Student: The target is a plasmid protein from Enterobacterales, or possibly one domain of it: MKKVENSLLIMVAILILSGCKEEVKSYAWYSEHQEETYQTYKKCKEKGEGGNNCNNAYRAAVNFSNELLYPKEVSDKFTALLK

The starting antibody Fv, with heavy (HC) and light (LC) chains each numbered sequentially, is: VH: QVQLQQSDAELVKPGASVKISCKASGYTFTNYHMHWAKQKPEQGLEWIGYIAPSSGSTKYNEKFKGKATLTADKSSSTAYMQLNSLTSEDSAVYFCKRSPMAHWGQGTTLTVSS VL: DIQMTQSPASLSVSVGETVTITCRASENINNNLAWYQQKQGKSPQLLVYAADNLADGVPSRFSGSGSGTQYSLKINSLQSEDFGSYYCQHYYVFPLTFGGGTRLEIK

Predicted structure:
């Protein structure tokens, strides 16, 4: 009984720690967070990663590179990132 | 949390000028254009223009050139719109709005009345 | 200038019905389109951006669709809190322009 209860507590702790993995953010969320978008897509590009989080960051980065919508300092930074 | 707090309603006489403020918080003020829009009672929305607070660069709808002047103060994170030579046609609610994932100010009602 | 033609101008419907509002651009706007909801006496609130992306916190009964020059906002299973005015706006080139609006009234 004690060993089974201790093993259950350890498994719960492991599940809690696994639940602390990097959260997937929406395209809408990235559109509100320029620095996080930049860093996330930079990592995705460097590692050749895909998936929803990277795709969402990419779409937001493309939007931030639009000089009609964002100041030149922002649009130039993201244009450079996307090349 | 992004907030755009606009100045209070204004009641003014024809020929006067007003300056409406829009104080931004919850984001980096210089990372976004600040747009302004006009909404007359029972009518739709019109885009006035934007300012890039980082540089002071502006773009205006041709309809509002000479009527509106957009400025920004980076130190207070506040955008301003001055409206000149007011007539009853300028009576409206004016909004500031952050582009393009739009956060809107609460609106400032301008009444131009003799 | 790109003109946005929005229809219908007004609509009176019952709770639970499905509503479709359309917005036609005079030129291709390449999905650079937003939808806003404005309740009486309030500022507009973003519902949809990039034609079909739902803003955070917007109920899933709202959806956007379309491409090129023709776009739609759909509200499934209308709720009483959905009445108000709806506007489309393009952000493709300057000047930015809005549709004329749709007043949605609940019977």
């Amino acid at each position: 009984m004690k060993k089974v209860e201790n093993s259950l507590l350890i498994m719960v702790a492991i599940l809690i720690l696994s639940g602390c993995k990097e959260e997937v953010k929406s395209y809408a969320w990235y559109s509100e967070h320029q620095e996080e978008t930049y860093q996330t897509y930079k990592k995705c590009k460097e590692k050749g990663e895909g998936g929803n989080n990277c795709n969402n960051a990419y779409r937001a980065a493309v939007n931030f590179s639009n000089e009609l919508l964002y100041p030149k300092e922002v649009s130039d930074k993201f244009t450079a990132l996307l090349k | 949390q992004v907030q755009l707090q606009q100045s209070d309603a204004e009641l003014v006489k024809p020929g006067a000028s007003v300056k409406i403020s829009c104080k931004a918080s919850g984001y980096t003020f210089t990372n976004y254009h600040m747009h302004w829009a006009k909404q007359k009672p029972e009518q739709g929305l019109e885009w006035i223009g934007y300012i890039a607070p980082s540089s002071g660069s502006t773009k205006y709808n041709e309809k509002f050139k000479g009527k509106a002047t957009l400025t920004a103060d980076k130190s207070s994170s506040t955008a301003y719109m001055q409206l000149n030579s007011l007539t009853s046609e300028d009576s409206a609610v004016y909004f500031c709005k952050r582009s393009p994932m739009a956060h809107w100010g609460q609106g400032t009602t301008l009444t131009v009345s003799s | 200038d790109i003109q946005m033609t929005q229809s219908p101008a007004s609509l009176s419907v019952s709770v639970g019905e499905t509503v479709t509002i359309t917005c036609r651009a005079s030129e291709n706007i390449n999905n650079n389109l937003a939808w806003y909801q404005q309740k009486q006496g309030k500022s507009p609130q973003l519902l949809v951006y990039a034609a079909d992306n739902l803003a955070d916190g917007v109920p899933s009964r709202f959806s956007g669709s379309g491409s090129g020059t023709q776009y739609s906002l759909k509200i499934n299973s209308l709720q009483s809190e959905d009445f108000g005015s709806y506007y489309c706006q393009h952000y493709y080139v300057f000047p930015l322009t809005f549709g004329g609006g749709t007043r949605l009234e609940i019977k």

Tutor: All the structures and binding effects we discuss are inferred by computation, not observed in experiments.

Student: HC Ser99, in CDR-H3, hydrogen-bonds to the backbone of target Leu69. Is the S99G variant predicted to bind more strongly or more weakly than the start?

Tutor: Neither, about on par, so the start stays. Gly99 makes no steady contact, and HC His33 and Pro100 each lose an interaction with target Tyr70. The serine's bond seems dispensable.

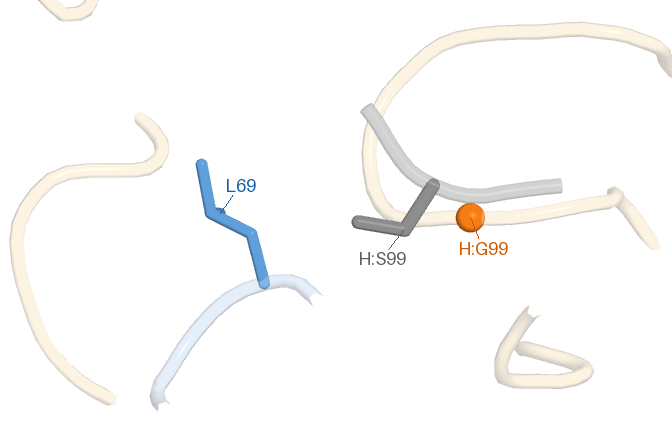
HC S99G beside target Leu69, with the old side chain gray, the new one orange and target residues blue. Throughout, dashed lines are the polar contacts of just the one model drawn; the text follows the consensus of the predictions, so the two can differ.

Student: HC Arg98 forms a salt bridge with target Glu32. Is the target expected to be bound less tightly after HC R98I plus S99T, next door?

Tutor: Yes, less tightly, and the model cannot place the binder reliably. Isoleucine cannot pair with a carboxylate, a plausible cause, though the branched threonine may share the blame.

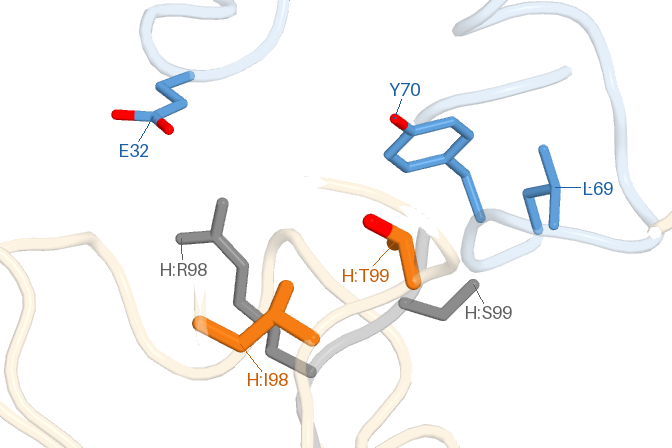
HC R98I and S99T with target Glu32, Leu69 and Tyr70.

Student: HC His33, in CDR-H1, rests against target Leu69, Tyr70 and Pro71 and hydrogen-bonds to the Tyr70 backbone. With H33F, would the modelled binder hold on more firmly?

Tutor: Yes, more firmly, making this the best design so far. Phe33 gives up the hydrogen bond but touches the same three residues. A larger, nonpolar ring probably suits this hydrophobic loop better.

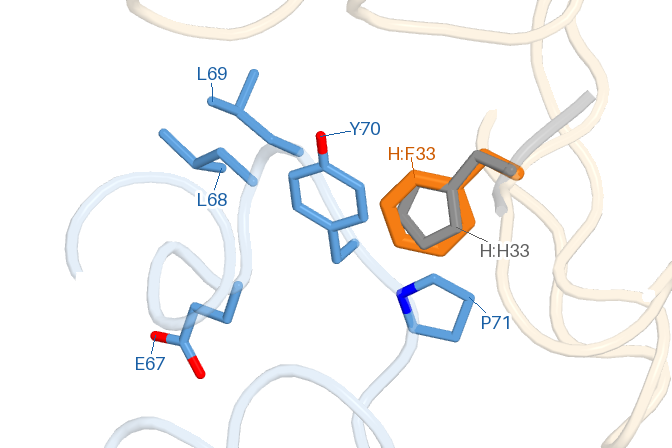
HC H33F with the target loop from Glu67 to Pro71.

Student: LC Phe94, in CDR-L3, lies against target Leu68. Would F94Y change the predicted binding?

Tutor: No, essentially not, so Phe94 stays. Tyrosine keeps the contact and adds a hydrogen bond to the Leu68 backbone, which may only repay the cost of taking those groups out of water.

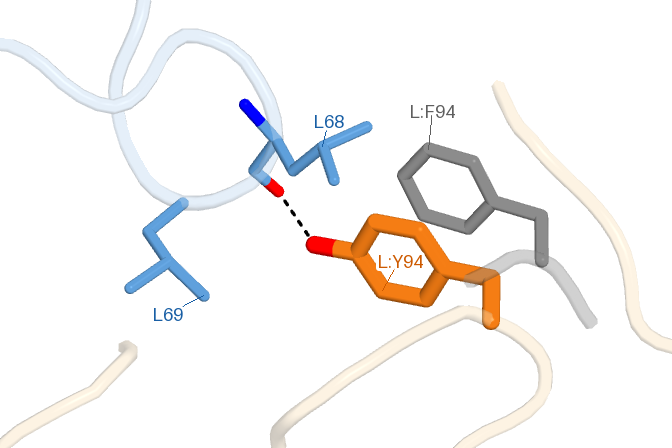
LC F94Y with target Leu68 and Leu69.

Student: HC R98H alters the partner of target Glu32, while LC D56K alters a CDR-L2 residue touching target Ala28. Is this design computed to be stronger or weaker than the best so far?

Tutor: Much weaker. Neither new residue keeps a steady contact, although LC Tyr49 and Ala50 gain interactions with target Tyr27. Histidine is shorter than arginine and mostly neutral, so I suspect the lost salt bridge, but the two effects cannot be separated.

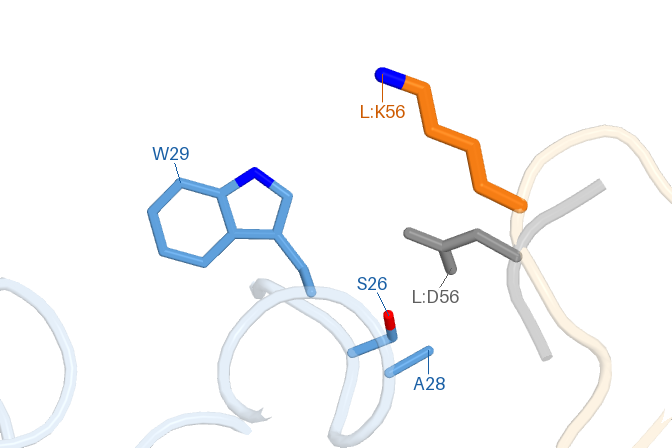
LC D56K with target Ser26, Ala28 and Trp29.

Student: In CDR-H3, HC Met101 touches target Ser31, and HC Ala102 has no lasting contact. Does M101Y with A102R loosen the predicted grip?

Tutor: No, it tightens it, and both substitutions join the best design so far. Arg102 forms another salt bridge to target Glu32, Tyr101 only grazes target Ser31 and Asn63, and HC Tyr32 gains a hydrogen bond to target Gln34. Extra positive charge beside the glutamate is an appealing explanation, but neither substitution is tested alone.

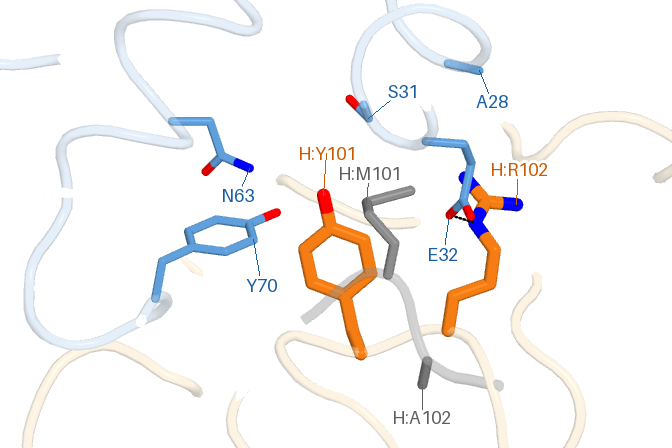
HC M101Y and A102R with target Ser31, Glu32 and Asn63.

Student: On this background, LC Phe94 still touches target Leu68. Would F94Y now give a firmer hold in the model?

Tutor: No, about as firm as before, and we keep phenylalanine. The bond to the Leu68 backbone reappears, but the ring contact that both residues share seems sufficient.

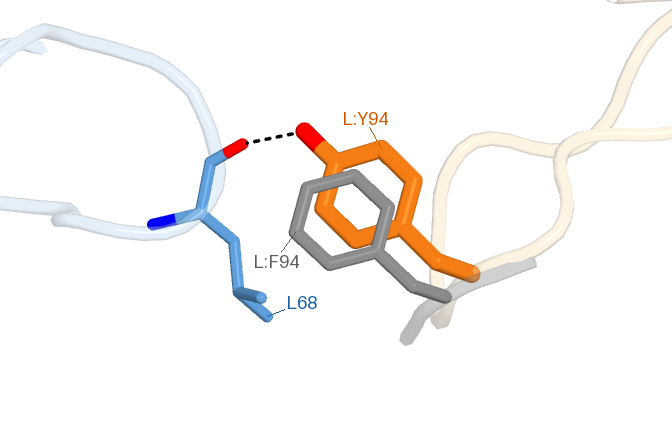
LC F94Y beside target Leu68.

Student: In CDR-H1, HC Thr30 brushes target Pro71 and Glu73, while HC Tyr32 bonds to target Gln34 and presses against both it and Tyr70. Would T30V with Y32A alter the computed binding?

Tutor: Yes, it becomes far weaker. Val30 remains marginal, Ala32 only skims target Pro71, and HC Asn31 stops packing against Gln34. Removing the large ring probably leaves a gap, though valine could contribute too.

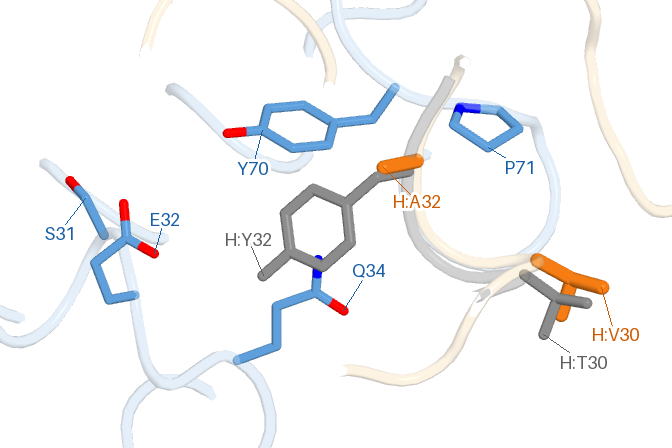
HC T30V and Y32A with target Gln34, Tyr70 and Pro71.

Student: What about HC Y32L alone, at that spot against target Gln34 and Tyr70? Is the prediction stronger or weaker?

Tutor: Far weaker, with no dependable bound structure. Hydrophobicity alone appears insufficient, perhaps because leucine lacks tyrosine's flat face and reach.

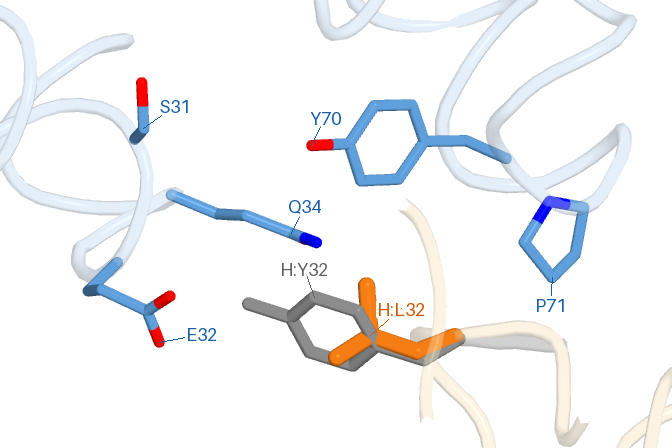
HC Y32L with target Gln34, Tyr70 and Pro71.

Student: And HC T30S, at the position brushing target Pro71 and Glu73? Should we expect looser binding?

Tutor: No, about equally tight, so Thr30 stays. Serine is just as peripheral. The hydrogen bond from HC Tyr32 to target Gln34 disappears, which suggests that tyrosine matters more for its ring.

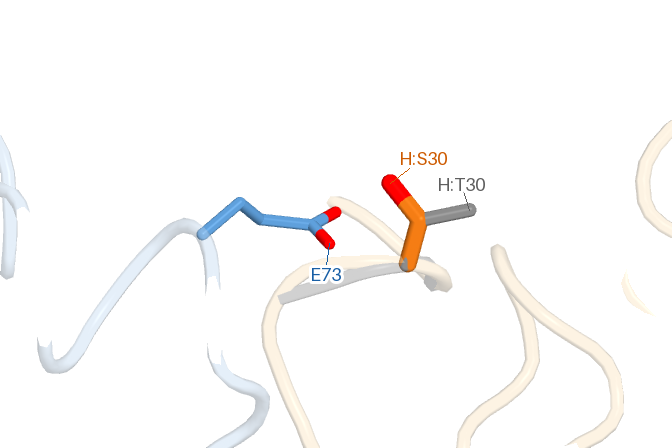
HC T30S near target Glu73.

Student: HC Ser54, in CDR-H2, hydrogen-bonds to target Glu73. Would S54A be predicted to hold the target more firmly?

Tutor: No, about as firmly, and serine is retained. Alanine simply rests against Glu73. Water may satisfy that glutamate as well as the hydroxyl does.

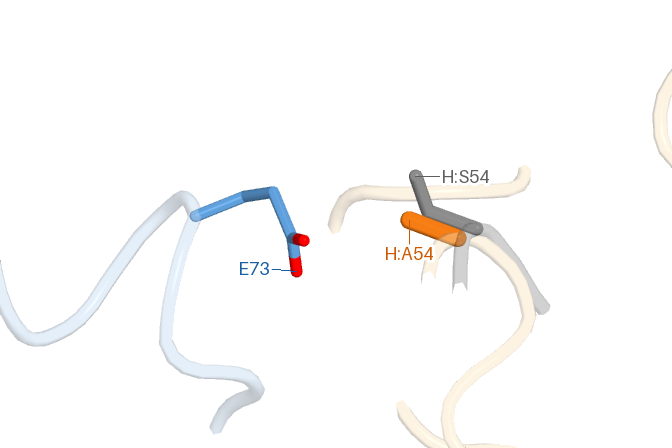
HC S54A beside target Glu73.

Student: HC Phe33 and HC Pro100 both contact target Leu69 and Tyr70, with Phe33 also reaching Pro71. Would F33R plus P100V make a difference to modelled binding?

Tutor: Yes, it is much weaker, and the binder's position becomes uncertain. A charge is probably unwelcome on this nonpolar patch, and replacing proline may loosen CDR-H3. Either could be responsible.

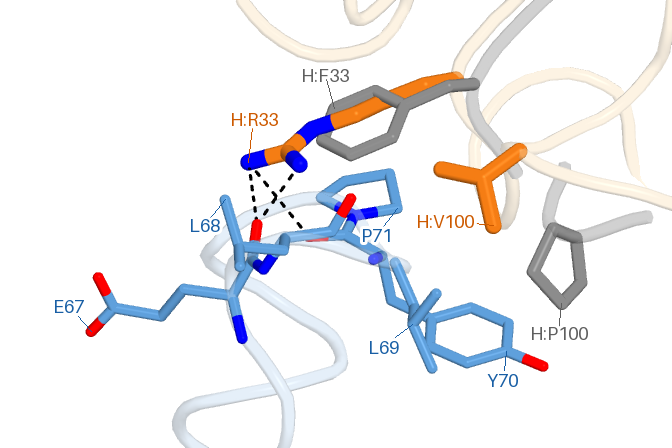
HC F33R and P100V with target Leu69, Tyr70 and Pro71.

Student: HC Y32K puts a long, charged side chain where the ring meets target Gln34 and Tyr70. Is it a stronger or weaker binder by prediction?

Tutor: Much weaker, and no trustworthy complex emerges. As with alanine and leucine, the missing aromatic ring is the likely problem.

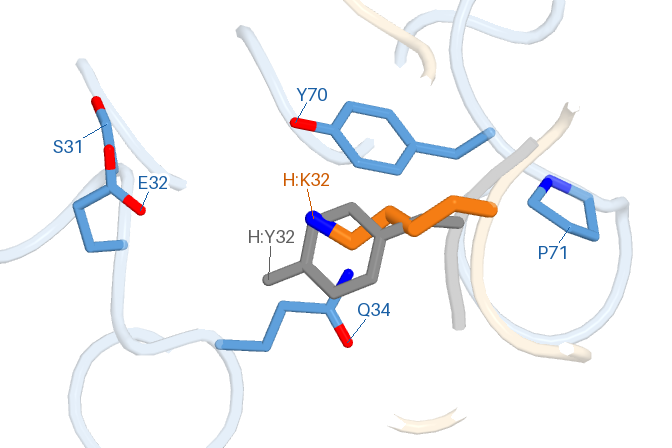
HC Y32K with target Gln34, Tyr70 and Pro71.

Student: Back at the two residues covering the target's Leu69 to Pro71 stretch, is binding expected to be less tight after HC F33L and P100D?

Tutor: Yes, far less tight. Leu33 keeps all three contacts, but Asp100 touches only Tyr70, while HC Ser99 and Tyr101 now pack against Leu69. HC Asn31 and Tyr32 lose hydrogen bonds to target Gln34, and Asn31 leaves target Val74. A carboxylate beside hydrophobic residues may unsettle the interface, although leucine could also fit less well than the ring.

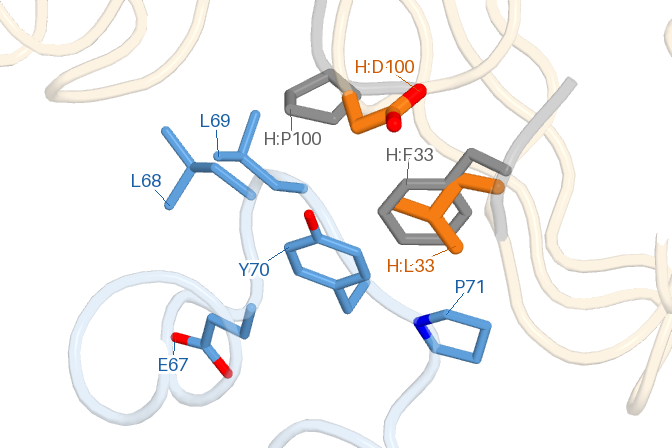
HC F33L and P100D with target Leu69, Tyr70 and Pro71.

Student: HC R98E reverses the charge of a residue paired with target Glu32. Would the computed hold be firmer?

Tutor: No, far less firm. Glu98 has no steady partner, and HC Ser99, Pro100 and His103 lose interactions with target Leu69, Tyr70 and Glu32, respectively. HC Arg102 gains a bond to the target's Ser31 backbone, yet does not compensate. Repulsion may worsen matters, but all three designs lacking Arg98 fare worse, pointing to its salt bridge.

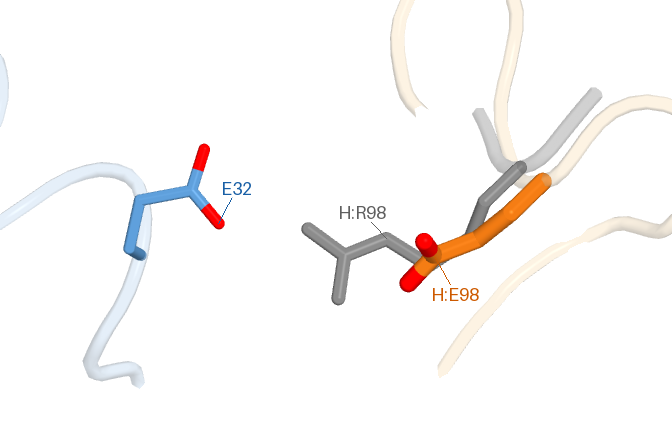
HC R98E with target Glu32.

Student: LC Tyr49, a framework residue, lies against target Tyr27 and Ala28 and hydrogen-bonds to the Ala28 backbone. Would Y49F bind any differently in the model?

Tutor: Yes, more strongly, and it becomes the best design so far. Phe49 keeps both packing contacts without the bond, and HC Tyr32 loses its bond to target Gln34. The contacts don't explain the gain, though burying the hydroxyl may cost more than its bond returns.

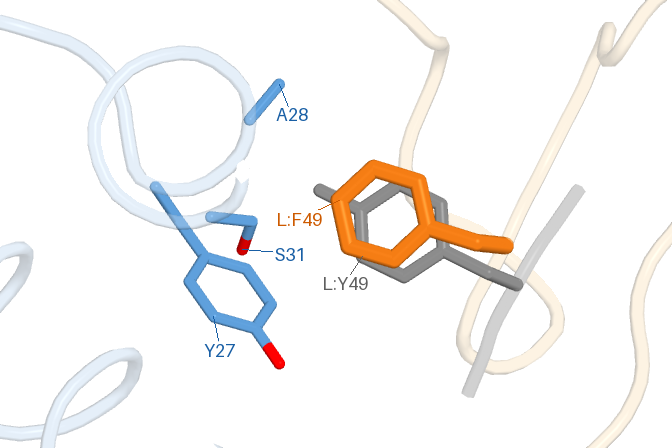
LC Y49F with target Tyr27, Ala28 and Ser31.

Student: HC Ser99 still bonds to the backbone of target Leu69. Is S99I predicted to be stronger or weaker?

Tutor: Weaker, so serine stays. Ile99 packs against Leu69, and HC Arg102 regains a salt bridge to target Glu32, so its contacts look reasonable. Since glycine is tolerated, branched bulk is a likelier culprit than the lost bond, which also fits the design containing threonine.

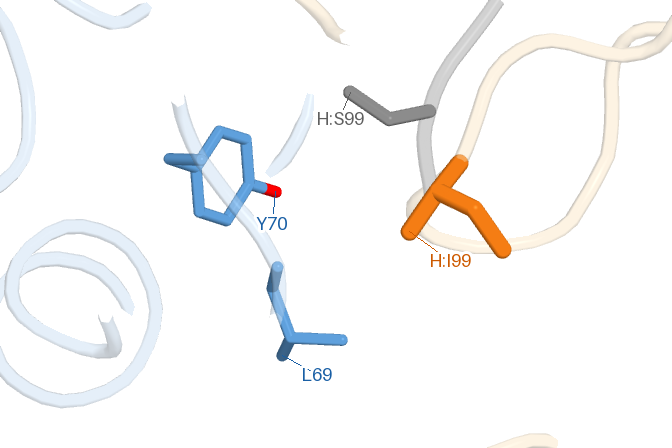
HC S99I with target Leu69 and Tyr70.

Student: Which design is best overall?

Tutor: The one carrying HC H33F, M101Y and A102R with LC Y49F. It is predicted to bind far better than the start, with a confidently modelled interface: VH: QVQLQQSDAELVKPGASVKISCKASGYTFTNYFMHWAKQKPEQGLEWIGYIAPSSGSTKYNEKFKGKATLTADKSSSTAYMQLNSLTSEDSAVYFCKRSPYRHWGQGTTLTVSS VL: DIQMTQSPASLSVSVGETVTITCRASENINNNLAWYQQKQGKSPQLLVFAADNLADGVPSRFSGSGSGTQYSLKINSLQSEDFGSYYCQHYYVFPLTFGGGTRLEIK

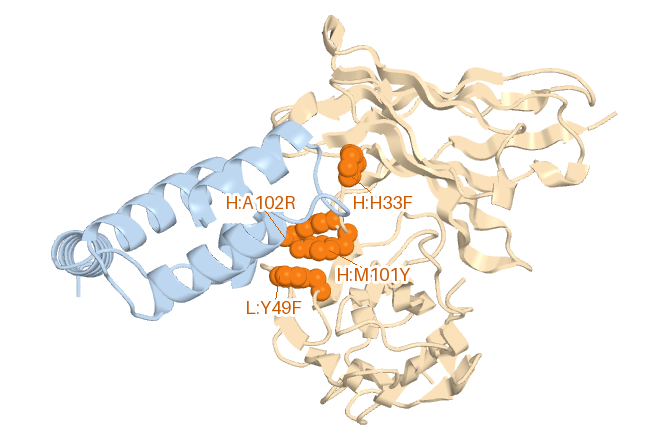
The whole final complex, with the target pale blue, the binder pale orange and side chains that differ from the start as orange spheres.

Student: What does this target want from a binder?

Tutor: The predictions favor nonpolar cover for the target loop from Leu68 to Pro71, supplied by HC Phe33 and Pro100 and LC Tyr91 and Phe94. They favor an aromatic ring at HC 32 against target Gln34 and Tyr70, and phenylalanine at LC 49 against target Tyr27 and Ala28.

Target Glu32 calls for arginine at HC 98, supported by a hydrogen bond from HC His103. HC Tyr101 and Arg102 help as a pair, though Arg102 only packs against Glu32 in the final model. HC Asn31 and LC Asn53 bond to target Gln34 and Arg59, respectively, but neither is varied.

The predictions argue against replacing HC Arg98 or Tyr32, putting branched bulk at HC 99 and, less certainly, placing charges at HC 33 or 100. Hydroxyl bonds at HC 54 and 99 and LC 94 seem optional, so well-fitted rings and the Arg98 salt bridge look more valuable than extra hydrogen bonds.